Scientist: The binder covers a mostly helical surface of EzrA, the septation ring formation regulator from Mycoplasmatota.

The target sequence is MYDDEVRAREQLKEIQEFLKQCKNKMRTYKLPVITDNYFVQLSEANEAIEEVKKELDKKPIVINVLNTRVDTARDLVLKLYNTTNEMVRMAQCAEIAIVYGNRYRGYDEVDAGLDDARGKFFAGDYKKSLDLAIRTISLVDEDITKKLFNNEGY

The starting binder, a 94-residue minibinder, is SLNEAKADLGLLLLKIQRRGLILSDAFVVIRFILLGGGMSISEQAAKIIAGIDEIIEALANSPEADDPETQEILRELREIRRRFAELKAEEDAQ

Computed backbone of the complex, before any changes:
């Protein structure tokens, strides 16, 4: 009982620190748009953390409920972490693909495709921006994925 | 050409970012210009040069300044800076 409460408080601190790291990453990279999915997941993670705090304030504490609340908060913060990393990764890849592709500008299909990809980037659709940029550059440079990403995927 | 220099700079900035070496406002400003804008060639080059100078100063004053990889990045930044200076001079002469 007492050791379970101490462990849950330590886990809560770790979860809150991880959440802070997610928020700092988003602030630091300074994306033009932060997607609604991020804010929904952030709200869910914050709510789950508040449920852990509420359970810790109960008398008596129901250990099975406390452990469930901690597990839920951890899962939601991990989900947010994965969403944060994917958004930043897609944005970074899209950005460099568009910038690299500028060397092929002057060809109408390349200009049109890169302009479209840039439009998606500033709209916050980073996956579509990247896909458009790669498809566009592939018209004139079939090795583009290897050159930029070593064929590891986006 | 301007677009080629911008592409080369974009790849170098990604390399710097992936190493976690610097987080500065110059980085953000340059990235915005590299993605495109309504600025003249001369204005783009001038802002890029100013941003590169800020990044060079930050790296040269960092704890990692003596690291061989940091010195190579500094050399590459100085080379790209020179290319943008040449592009600006050519544009201004027109």
């Amino acid at each position: 009982m007492y050791d379970d409460e101490v462990r849950a408080r330590e886990q809560l601190k770790e979860i809150q620190e991880f959440l802070k790291q997610c928020k700092n990453k988003m602030r630091t990279y300074k994306l033009p748009v932060i997607t609604d999915n991020y804010f929904v997941q952030l709200s869910e993670a914050n709510e789950a953390i508040e449920e852990v705090k509420k359970e810790l304030d109960k008398k008596p504490i129901v250990i099975n409920v406390l452990n469930t609340r901690v597990d839920t908060a951890r899962d939601l913060v991990l989900k947010l972490y994965n969403t944060t990393n994917e958004m930043v990764r897609m944005a970074q890849c899209a950005e460099i693909a568009i910038v690299y592709g500028n060397r092929y500008r002057g060809y109408d299909e390349v200009d049109a495709g890169l302009d479209d990809a840039r439009g998606k980037f500033f709209a916050g659709d980073y996956k579509k921006s990247l896909d458009l940029a790669i498809r566009t550059i592939s018209l004139v440079d079939e090795d583009i994925t290897k050159k930029l990403f070593n064929n590891e995927g986006y | 050409s301007l677009n080629e220099a911008k592409a080369d700079l974009g790849l170098l900035l990604l390399k710097i970012q992936r190493r976690g070496l610097i987080l500065s406002d110059a980085f953000v400003v340059i990235r915005f210009i590299l993605l495109g804008g309504g600025m003249s060639i001369s204005e783009q080059a001038a802002k890029i040069i100013a941003g590169i100078d800020e990044i060079i100063e930050a790296l040269a004053n960092s704890p990692e300044a003596d690291d061989p990889e940091t010195q190579e990045i500094l050399r590459e930044l100085r080379e790209i800076r020179r290319r943008f200076a040449e592009l600006k001079a050519e544009e201004d002469a027109q």

What lies on that surface?

Colleague: One target patch runs from Arg27 to Pro32, another from Gln92 to Arg105, and a third includes Arg118, Phe121 and Phe122. The binder's first two helices do most of the covering. All structures and binding effects here are model predictions, not experimental findings. Each design is compared with the template, the best one so far.

Scientist: Does L23S with F27Y improve binding, or is it a liability?

Colleague: It's a predicted liability. The binder's loop residue Leu23 rests against the target's Thr28, while Phe27, in helix 2, has no lasting contact. The variant has no reliable pose, so its new contacts are unknown.

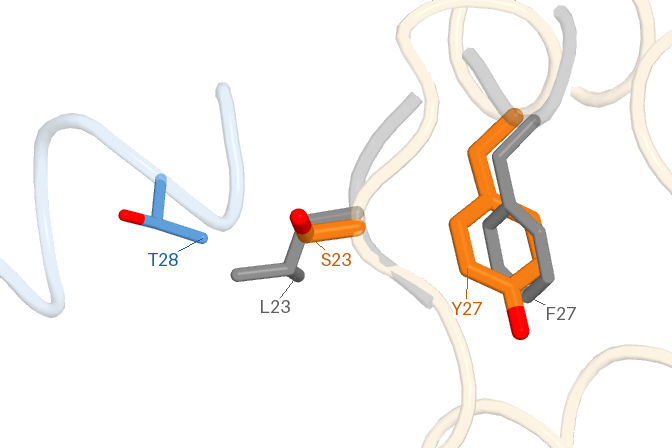
L23S and F27Y, overlaid on the earlier pose near Thr28, with old side chains gray, new ones orange and target residues blue. In every panel, a dashed line is a polar contact in that particular model; the description keeps to bonds found in a majority of the models.

Scientist: Does N3Q with L35R gain or lose affinity?

Colleague: It loses predicted affinity and cannot be placed with confidence. Asn3, in helix 1, touches the target's Asn102. Leu35, in helix 2, nestles against the target's Glu95, Ile98, Phe121 and Phe122, a largely greasy spot that may reject a charge.

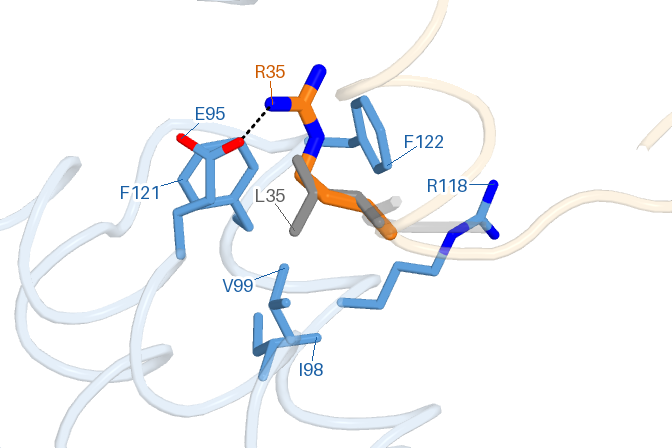
L35R with target Glu95, Ile98, Val99, Arg118, Phe121 and Phe122.

Scientist: Would L11F with R31K be preferred over the template?

Colleague: No, the template is expected to bind better. Leu11, in helix 1, contacts the target's Ile96 and Tyr100. Arg31, in helix 2, hydrogen-bonds to the target's Tyr29 and pairs with Glu95. Lysine keeps the charge with fewer bonding options, but the pose is uncertain and either substitution could be responsible.

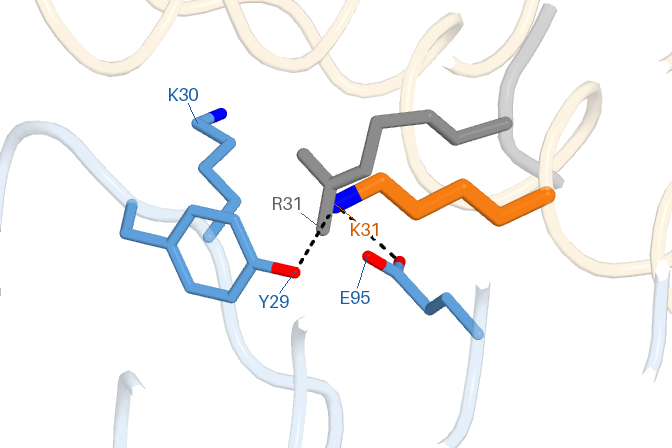
R31K with target Tyr29, Lys30 and Glu95.

Scientist: Does F32S help or hurt binding?

Colleague: It helps greatly in the predictions and becomes the template. In helix 2, Phe32 lay against the target's Phe122; Ser32 instead hydrogen-bonds to its Arg118. Binder Asn3, Gln17 and Leu23 gain contacts, while Leu34 and Leu35 each lose one. A small polar side chain may let the binder settle better.

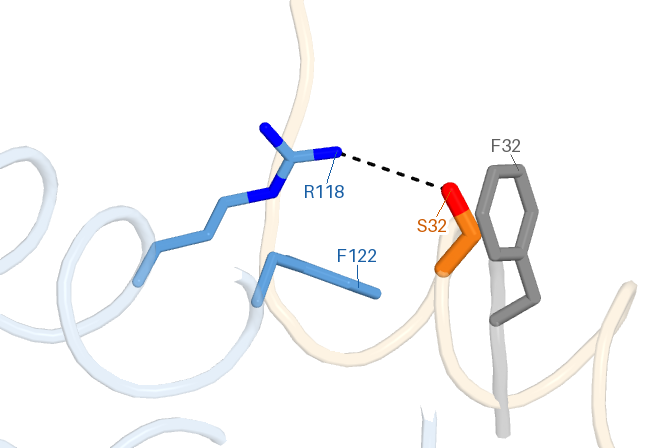
F32S with target Arg118 and Phe122.

Scientist: Does R31V gain or lose affinity?

Colleague: Predicted affinity falls sharply. Arg31 now bonds to the backbone of the target's Tyr29 and Lys30, leans on Phe121 and forms a salt bridge with Glu95. Valine lacks the reach and charge to link those patches, which probably explains why no dependable pose emerges.

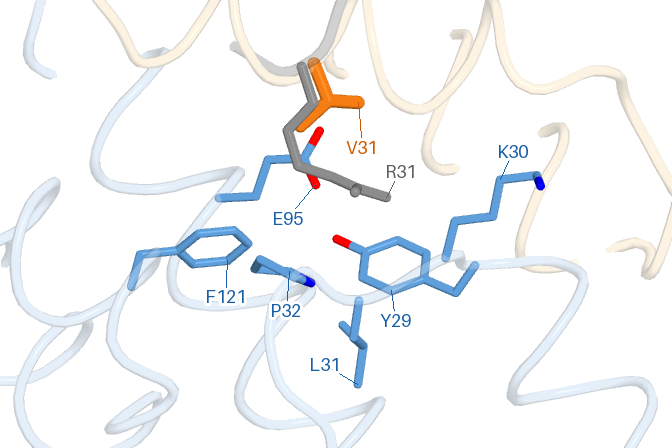
R31V, overlaid on the earlier pose, with target Tyr29, Lys30, Glu95 and Phe121.

Scientist: Would R18V with L35W be preferred?

Colleague: No, the template is predicted to bind far better. Valine cannot keep the hydrogen bond from Arg18, in helix 1, to the target's Gln92, and tryptophan may overfill Leu35's niche. Without a trustworthy pose, both explanations are tentative.

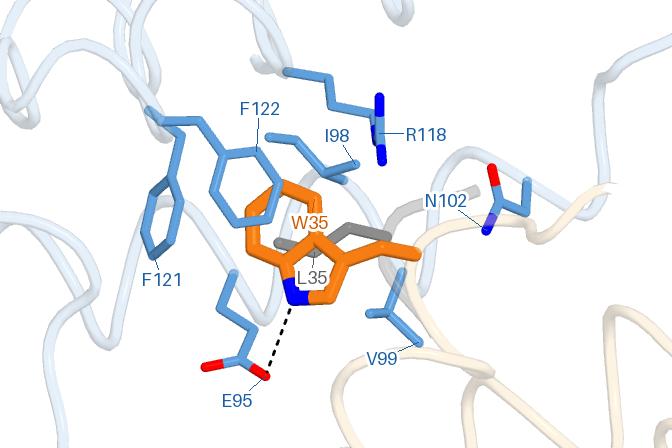
L35W with target Glu95, Ile98, Arg118, Phe121 and Phe122.

Scientist: Is K15R with R18H an improvement or a liability?

Colleague: A predicted improvement, and both substitutions enter the template. Position 15, in helix 1, makes no steady contact either way. Position 18 trades a hydrogen bond with the target's Gln92 for one with Tyr29, while binder Asn3 loses a bond to the target's Asn102 backbone. Neither substitution can take sole credit.

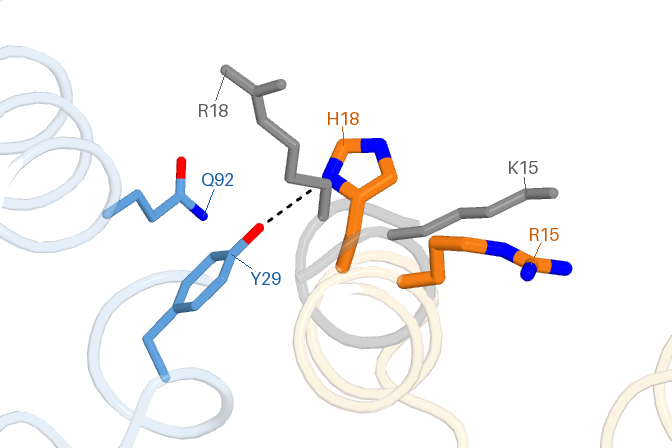
R18H and K15R with target Tyr29 and Gln92.

Scientist: Does F27Y alone gain or lose affinity?

Colleague: It loses a great deal in the model. Where Phe27 had no stable contact, tyrosine hydrogen-bonds to the target's Glu95, and Asn3 regains its bond. But binder Leu23 leaves the target's Arg27, and Val28 leaves its Lys30. The new bond may come at the expense of fit nearby.

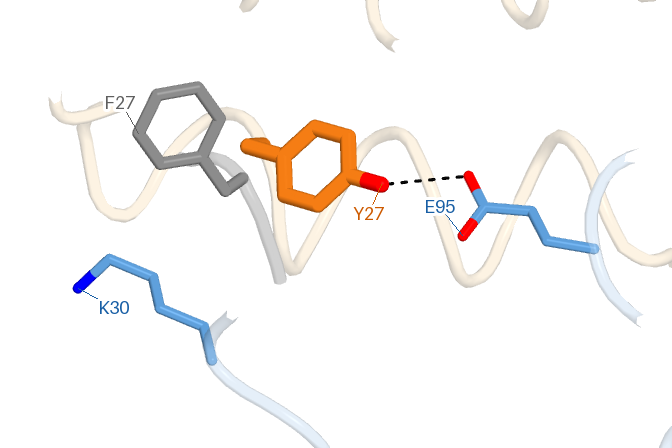
F27Y with target Lys30 and Glu95.

Scientist: Would L2A with L11A be preferred?

Colleague: Yes, it is expected to bind better and becomes the template. Position 2, in helix 1, stays clear of the target. Ala11 gives up leucine's contact with the target's Ile96, and Asn3 stops touching its Asn102. The contacts don't explain the gain.

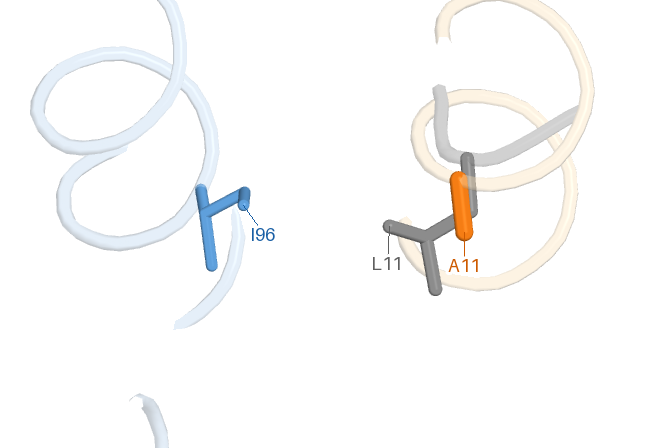
L11A with target Ile96.

Scientist: Does F27Y with V29T help or hurt?

Colleague: It hurts predicted binding. Tyr27 bonds to the target's Glu95, while binder position 29, in helix 2, has no regular partner before or after. Leu23 again leaves the target's Arg27, and Gln17 loses its bond to the target's Thr28 backbone.

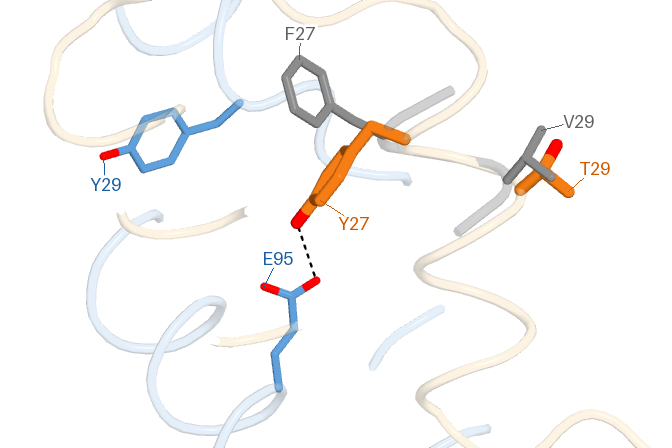
F27Y and V29T with target Tyr29 and Glu95.

Scientist: Does F27Y alone gain or lose affinity on this template?

Colleague: It loses computed affinity. The added hydroxyl reaches the target's Glu95, but binder Arg31 loses its salt bridge there. Here the two may compete for one carboxylate.

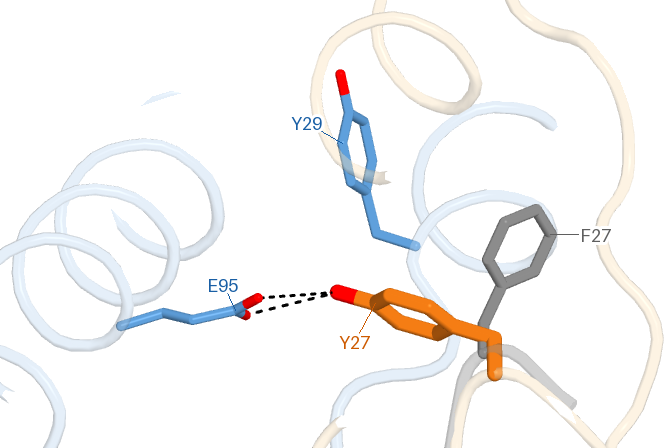
F27Y with target Tyr29 and Glu95.

Scientist: Would L23S with F27Y be preferred now?

Colleague: No, the template is modelled as far stronger. Position 23 trades packing on the target's Arg27 for a bond from its own backbone to Lys30, and Tyr27 only grazes the target's Tyr29 and Glu95. Binder Gln17 loses the target's Thr28, and Asp25 and Val28 both lose its Lys30, suggesting a loosened grip on that patch.

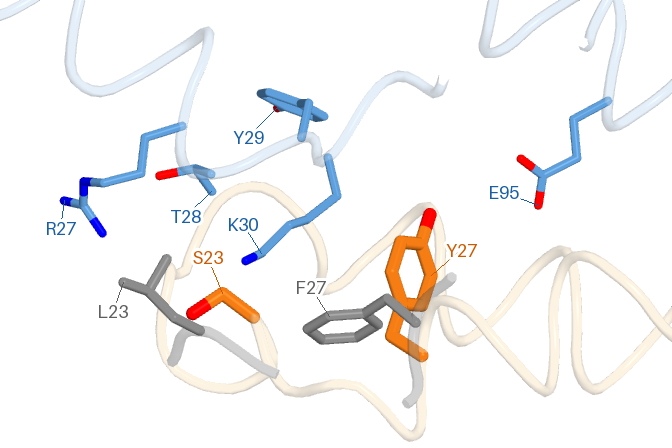
L23S and F27Y with target Arg27, Thr28, Tyr29, Lys30 and Glu95.

Scientist: Does A11V with F27Y improve binding, or is it a liability?

Colleague: It's a large predicted liability. Like alanine, Val11 finds no steady partner. Tyr27 bonds to the target's Glu95, but Leu23 loses the target's Arg27 and Arg31 loses its bond to the target's Tyr29 backbone. The drop exceeds that of F27Y alone on this template, so valine may add a cost.

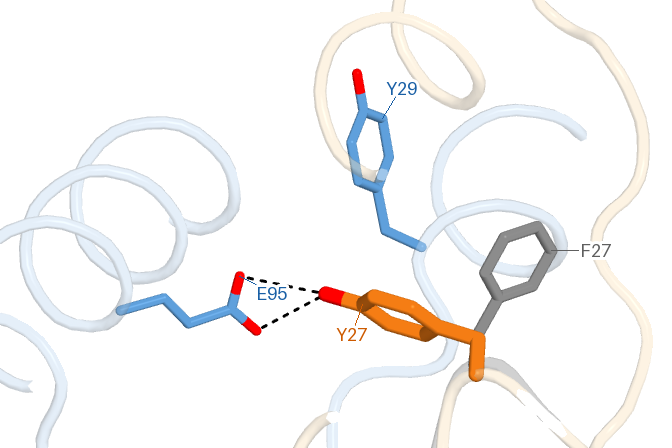
F27Y with target Tyr29 and Glu95.

Scientist: Does D25W with G36A gain or lose affinity?

Colleague: Expected affinity drops steeply, and the pose is unresolved. Tryptophan cannot replace the salt bridge from Asp25, in helix 2, to the target's Lys30. Alanine may also strain the loop where the Gly36 backbone bonds to the target's Arg118.

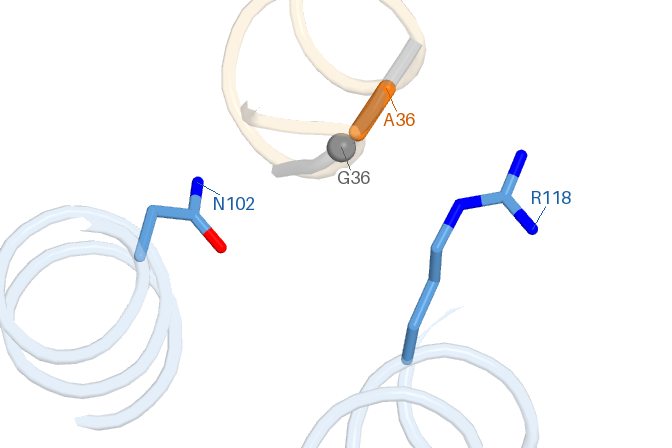
G36A with target Asn102 and Arg118.

Scientist: Would H18R with L23S be preferred?

Colleague: No, predicted binding is about equal, so the template stays. Either residue at 18 bonds through its backbone to the target's Tyr29. Ser23 keeps leucine's contact with the target's Arg27 and adds a bond to its backbone, while Arg31 loses packing on the target's Glu95. These small shifts may cancel.

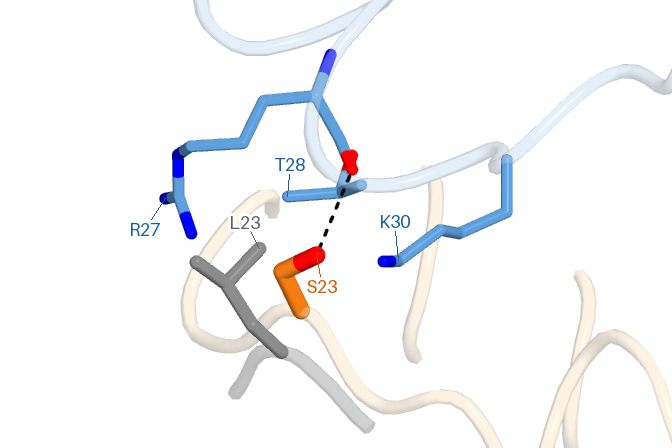
L23S with target Arg27, Thr28 and Lys30.

Scientist: Does S24R with L34M help or hurt?

Colleague: It hurts badly in the predictions, leaving no convincing pose. The binder's loop residue Ser24 skims the target's Lys30, which might repel arginine. Leu34, in helix 2, bonds to the target's Asn102 through its backbone, so any cost of methionine is unclear.

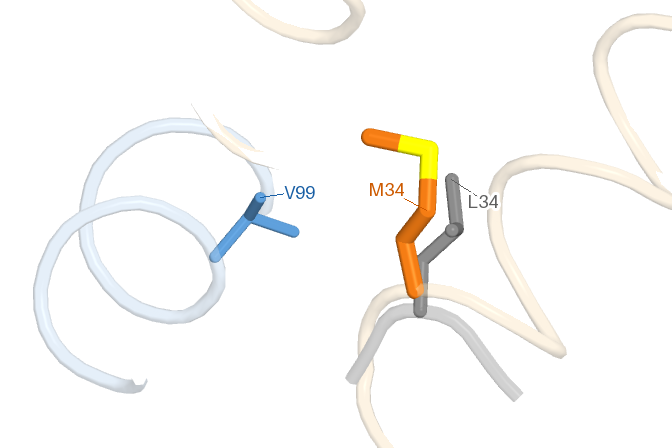
L34M with target Val99.

Scientist: Which design is best overall?

Colleague: The one carrying L2A, L11A, K15R, R18H and F32S. It is predicted to bind far better than the start, with a confidently modelled interface.

Its sequence is SANEAKADLGALLLRIQHRGLILSDAFVVIRSILLGGGMSISEQAAKIIAGIDEIIEALANSPEADDPETQEILRELREIRRRFAELKAEEDAQ

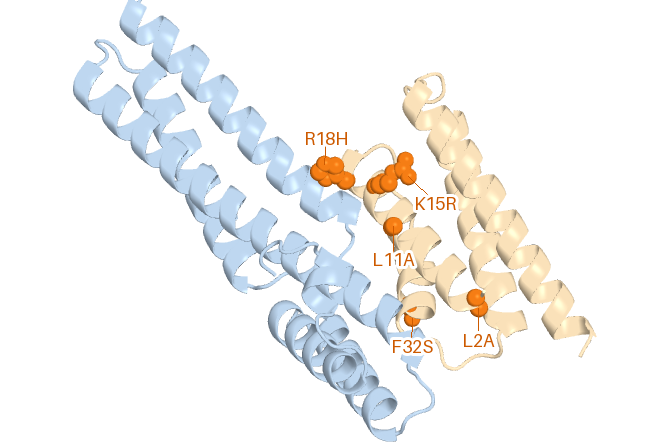
The final complex, with the target pale blue, the binder pale orange and side chains that differ from the start as orange spheres.

Scientist: What does this target want from a binder?

Colleague: The predictions favor arginine at binder position 31, linking the target's Tyr29 and Lys30 backbone to Glu95, and a medium-sized hydrophobe, Leu35, against its Ile98, Phe121 and Phe122. A small polar serine at 32 gives the clearest single gain.

Around that core, the favored design sets Asp25 and Val28 against the target's Lys30, Gln17 against its Thr28 and Tyr29, and Leu14 against its Ile96. The backbones of binder Leu34 and Gly36 bond to the target's Asn102 and Arg118. Positions 18 and 23 appear more tolerant, and alanine suffices at 11.

The predictions disfavor valine at 31 and, on evidence from paired substitutions only, lysine at 31, charge or bulk at 35, and replacing Asp25 or Gly36. They consistently disfavor tyrosine at 27, whose extra hydrogen bond comes with lost contacts elsewhere.